# Nanobody substitutions against the UPF0235 protein ENI37_04780

A glycine, with no side chain to cover the backbone, lies among the strands where this nanobody meets its target, the UPF0235 protein ENI37_04780 from Chloroflexota. No binder described here has been made or tested; structures and binding effects alike are predicted.

Target sequence: MKGLRVTEAEDGCTFGVHVVPRSRRDTVVGLYGEALKVRLAAPPVEGKANRALRVFLAGRLGVTVGAVEIISGHASRHKIVHVTGVQTAQVHALLSDEHR

Starting nanobody (VHH): QVQLVESGGGLVQAGDSLRLSCAASGRTFGLIEMGWFRQAPGKERERVASINLFFGETDYADSVKGRFTISRDNAKRTLYLQMNTLKPEDTAVYYCAAIDYRKRQYWGQGTQVTVSS

Numbering is sequential along each chain and follows no antibody scheme.

## F54Y

The F54Y mutant is predicted to bind about as well as the starting design and is not kept. In CDR2, F54 packs against target R5, T7, T14, F15 and I80. Tyrosine preserves most of this and hydrogen-bonds to T7. Binder L53 gains a backbone hydrogen bond to R5 while binder F29 loses one to T7, so the changes may cancel.

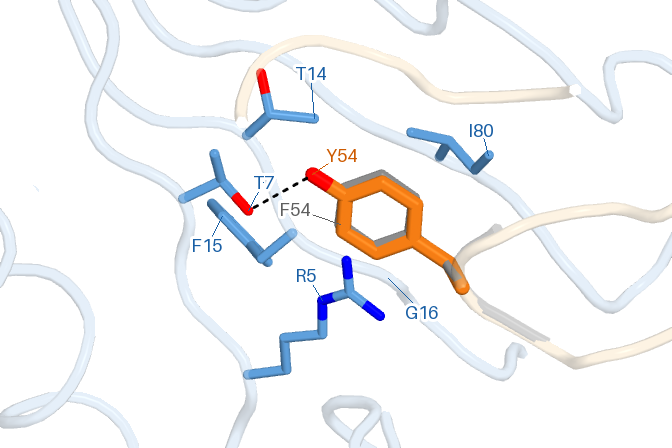
F54Y (old side chain gray, new orange) with target R5, T7, T14, F15 and I80 in blue. Dashes in these pictures mark polar contacts in a single prediction; the text counts only contacts that most of the models share.

## F29S

Introducing F29S into CDR1 raises predicted affinity, giving a new best design so far. F29 holds target T7 through a backbone hydrogen bond. Serine retains that and adds a hydrogen bond to the backbone of target E8, so a small polar group seems more useful here than a ring.

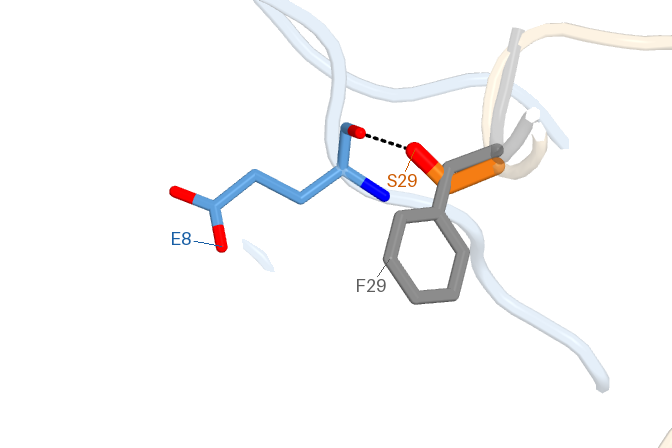
F29S with target E8.

## E33H

E33H, assessed against the target, gives a large computed gain in affinity and is carried forward with F29S. The CDR1 glutamate has no lasting contact, whereas histidine hydrogen-bonds to target S72. The new bond probably helps, as may removing an unpaired negative charge.

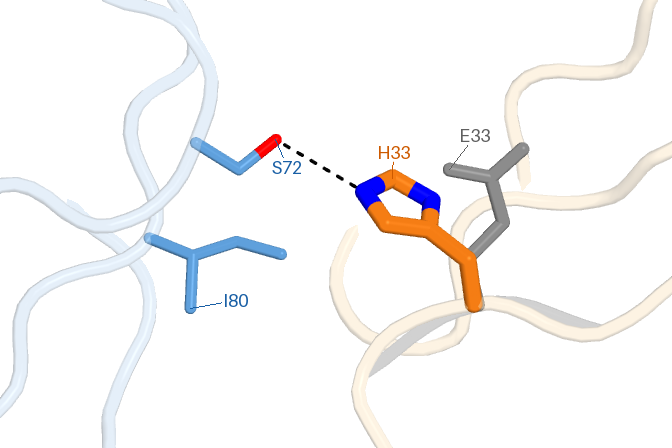
E33H with target S72 and I80.

## Y101N

Compared with the best design so far, the Y101N mutant shows no change in predicted affinity, and Y101 stays. This CDR3 tyrosine rests on target A9 and H82 and hydrogen-bonds to D11. Asparagine instead packs against T14 and hydrogen-bonds to it, while binder F54 loses T14 and F55 loses V17. The two arrangements appear to be an even trade.

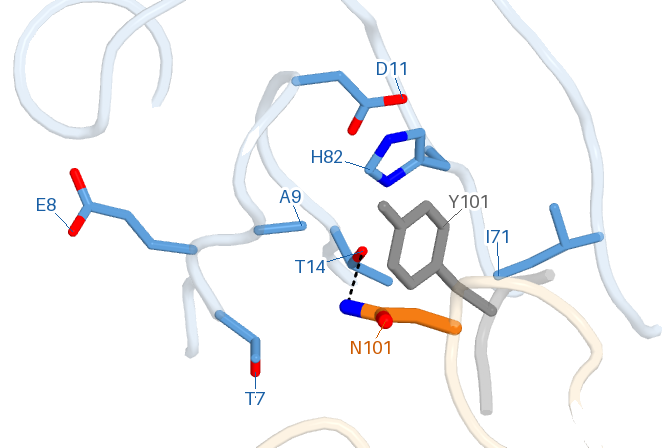
Y101N with target A9, D11, T14 and H82.

## F54P and F55G

For F54P with F55G, the modelled result is a large loss of binding, and both are discarded. Beside F54, the CDR2 ring of F55 covers target G16, V17, A35, H78 and K79. The mutant cannot be placed reliably on the target. Both rings are gone and the loop's flexibility is likely altered, so neither substitution can be blamed alone.

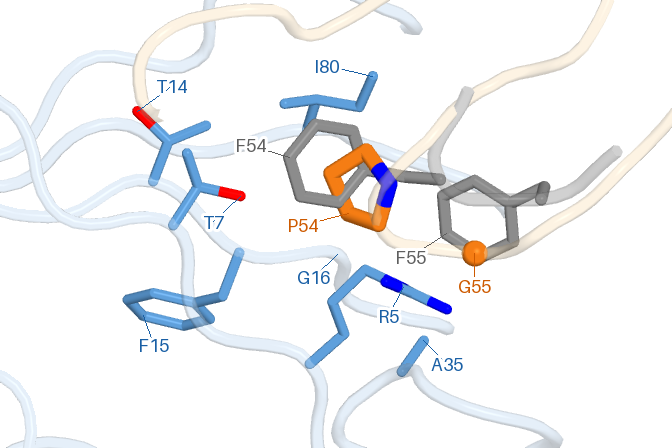
F54P and F55G with target R5, T7, T14, F15, G16, A35 and I80.

## K103E

Putting K103E into CDR3 lowers predicted affinity, so lysine stays. K103 only grazes target I71, and glutamate finds no stable partner. These contacts explain little, though a negative charge may be unwelcome on a face with several acidic residues.

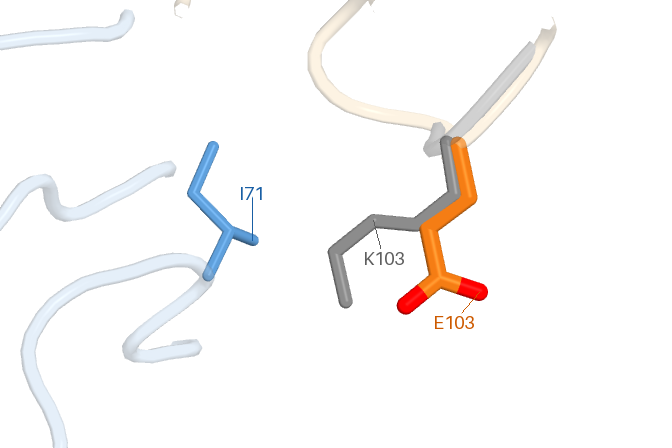
K103E with target I71.

## F54M

F54M brings a computed loss in affinity and is dropped. Methionine keeps target F15 and I80 and reaches G16, but gives up R5, T7 and T14. A flexible hydrophobic chain apparently covers this patch less well than a flat ring.

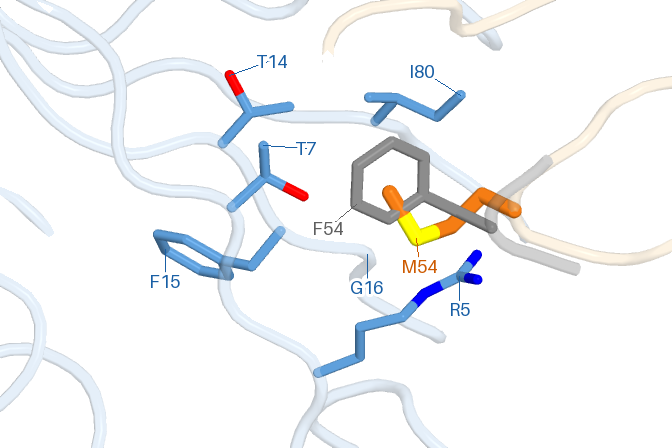
F54M with target R5, T7, T14, F15, G16 and I80.

## I99K

Relative to the best design so far, the I99K mutant has about the same predicted affinity and is not adopted. Neither side chain at this CDR3 position engages the target steadily, which probably explains why the added charge matters little.

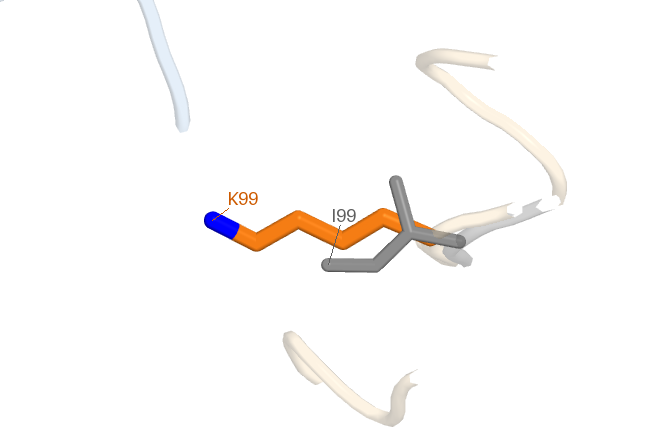
I99K, with no target residue near enough to draw.

## R102L and R104K

Predicted binding for R102L with R104K, both in CDR3, is on a par with the best design so far, and both arginines remain. Leucine gives up R102's salt bridge to target D11, while position 104 has no persistent contact either way. The bridge seems to contribute little.

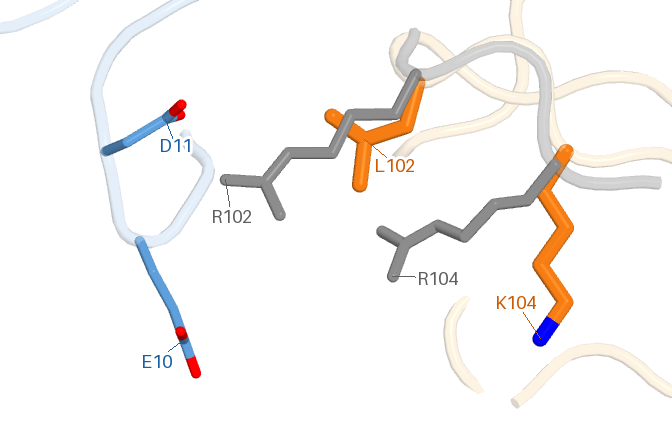
R102L and R104K with target E10 and D11.

## F55L

Introducing F55L sharply lowers predicted affinity, and phenylalanine is retained. With leucine replacing the ring that spans target G16, V17, A35, H78 and K79, no dependable binding arrangement emerges. Hydrophobicity alone appears insufficient; a broad, flat side chain may be needed over the surface that G16 leaves open.

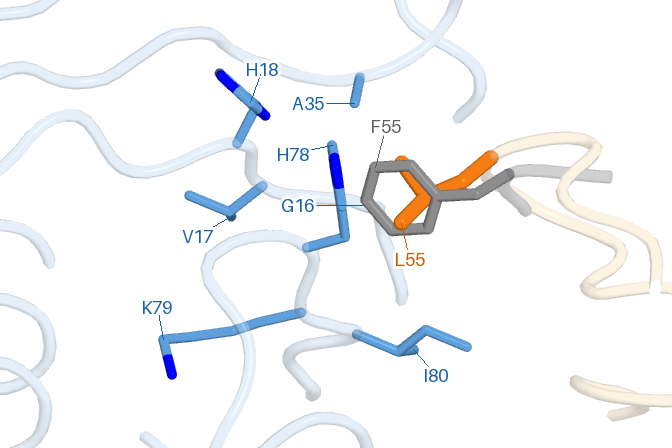
F55L with target G16, V17, A35, H78 and K79.

## R102M

R102M leaves computed affinity essentially unchanged and is not kept. Methionine loses the salt bridge to target D11 and forms nothing stable in its place. This single substitution supports the view that the bridge is dispensable, perhaps because water competes for charges at a loop.

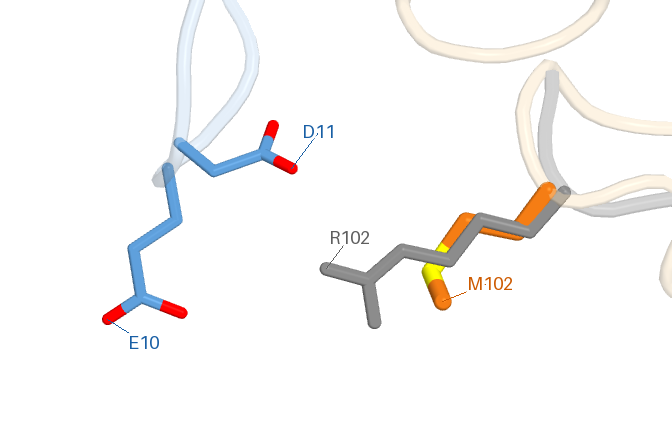
R102M with target E10 and D11.

## R27Q and F54Y

Against the best design so far, the mutant carrying R27Q and F54Y gains predicted affinity, and both substitutions join F29S and E33H. In CDR1, glutamine gives up R27's salt bridge to target E10 without a replacement. Y54 again hydrogen-bonds to T7 while packing against R5, T14, F15 and I80. F54Y alone was neutral on the starting design and R27Q is never tried alone, so the credit cannot be assigned.

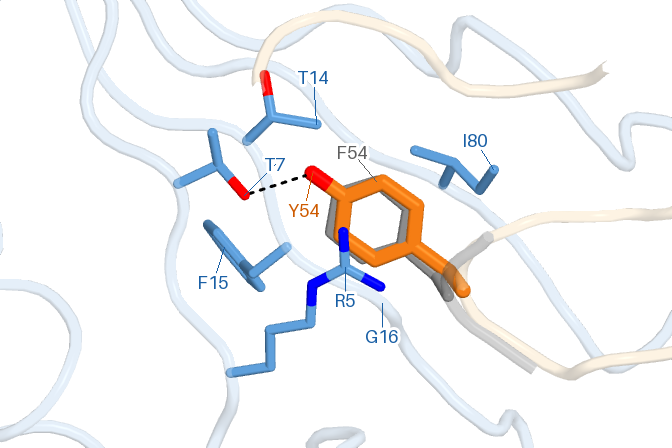
F54Y with target R5, T7, T14, F15 and I80.

## Y54N

For Y54N, the prediction is a large loss of binding, so tyrosine stays. Of the ring's target contacts, the short, polar asparagine keeps only I80, and the T7 hydrogen bond disappears. Binder K103 also loses a salt bridge that it makes with target E69 in the best design so far, suggesting a wider disturbance.

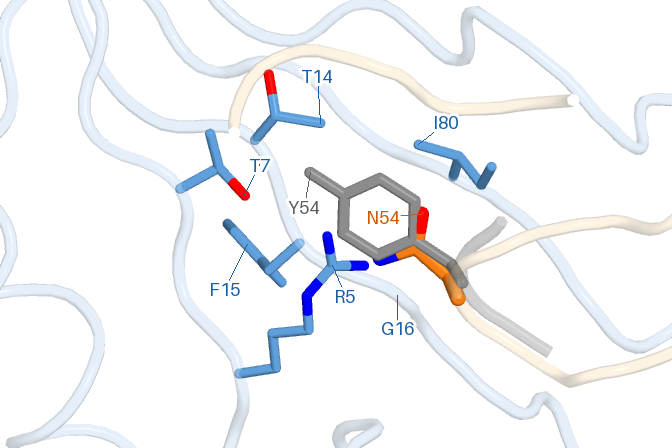
Y54N with target R5, T7, T14, F15 and I80.

## H33K and Y54F

Introducing H33K with Y54F lowers predicted affinity, and neither is kept. Lysine loses the histidine's hydrogen bond and packing with target S72. Phenylalanine still covers its patch but cannot hydrogen-bond to T7. Elsewhere, binder L53 loses its backbone bond to R5, S29 regains one to T7, and Y101 packs against D11. The earlier parity of phenylalanine and tyrosine points toward H33K, but this mutant does not isolate it.

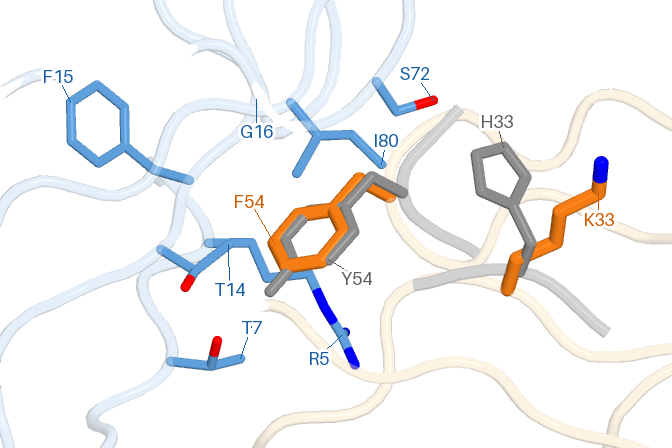
H33K and Y54F with target R5, T7, T14, F15, S72 and I80.

## Y54L

Y54L gives a large computed drop in affinity and is set aside. Leucine touches target F15 and I80 but loses R5, T14 and the hydrogen bond to T7. It is probably too short to span the patch.

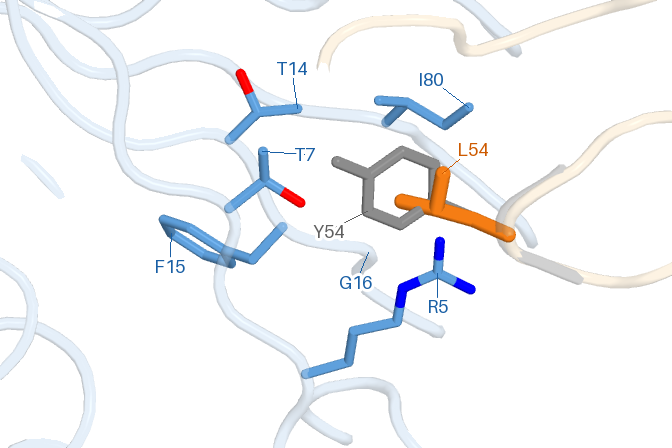
Y54L with target R5, T7, T14, F15 and I80.

## Y54I

Compared with the best design so far, the Y54I mutant is expected to bind far more weakly and is not adopted. Isoleucine retains only target I80. Branching next to the backbone, it seems unable to match the ring's reach toward R5, T7, T14 and F15.

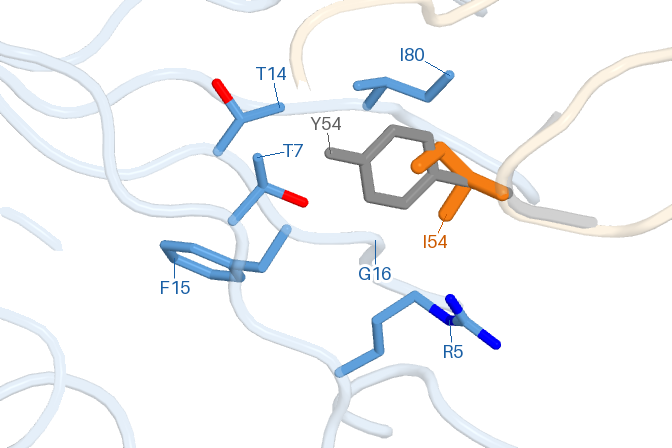
Y54I with target R5, T7, T14, F15 and I80.

## F55E

With F55E, modelled binding falls far below the best design so far, and F55 stays. Glutamate touches target A35 and H78 and hydrogen-bonds to H78, but leaves G16, V17 and K79. Binder E57 loses its own bond to H78 and L53 its backbone bond to R5. New packing of binder H33 on I80 and Y54 on G16 apparently cannot make up for the missing ring.

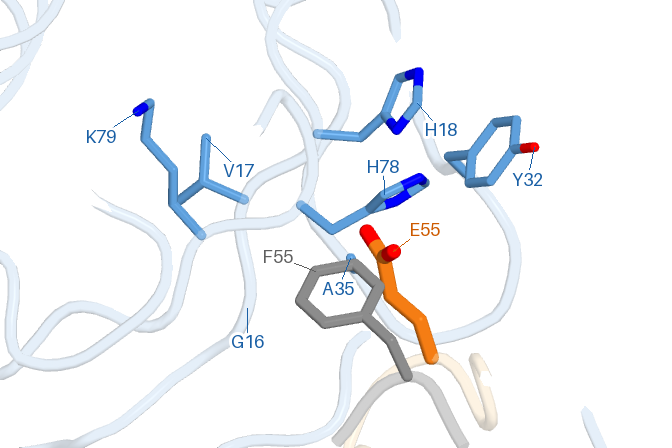
F55E with target G16, V17, A35, H78 and K79.

## The resulting design

The best design overall carries R27Q, F29S, E33H and F54Y. It is predicted to bind far better than the start, with a confidently modelled interface.

Final sequence: QVQLVESGGGLVQAGDSLRLSCAASGQTSGLIHMGWFRQAPGKERERVASINLYFGETDYADSVKGRFTISRDNAKRTLYLQMNTLKPEDTAVYYCAAIDYRKRQYWGQGTQVTVSS

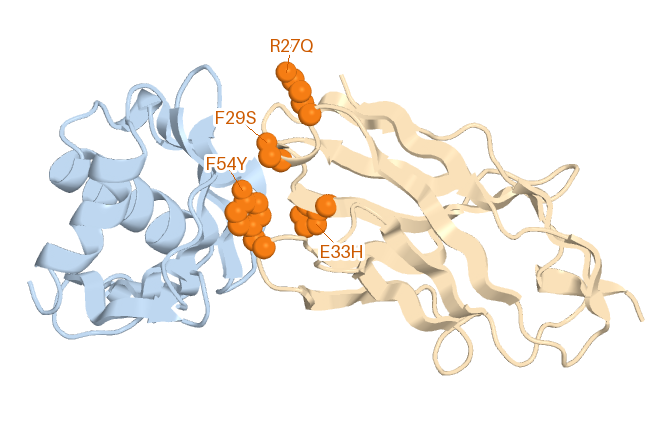
The final complex, with the target pale blue, the binder pale orange and the substituted side chains as orange spheres.

## What this target wants

The predictions favor two adjacent aromatic rings in CDR2. Binder position 54 needs tyrosine or phenylalanine across target R5, T7, T14, F15 and I80, and position 55 needs phenylalanine over G16, V17, A35, H78 and K79. Every non-aromatic replacement tried at either position weakens predicted binding, usually by a large margin.

In CDR1, the predictions favor histidine at 33, facing target S72, and serine over phenylalanine at 29, although S29 has no steady contact in the final model. Q27 is supported only in combination with Y54. Binder I32 against target I71 and I80, L53 against R5, and E57 against H78 also form part of the interface, but are never varied.

CDR3 appears more tolerant at 99, 101, 102 and 104, and the salt bridges to target E10 and D11 look expendable. The predictions favor keeping K103, which pairs with target E69, and avoiding glutamate at binder positions 33, 55 and 103.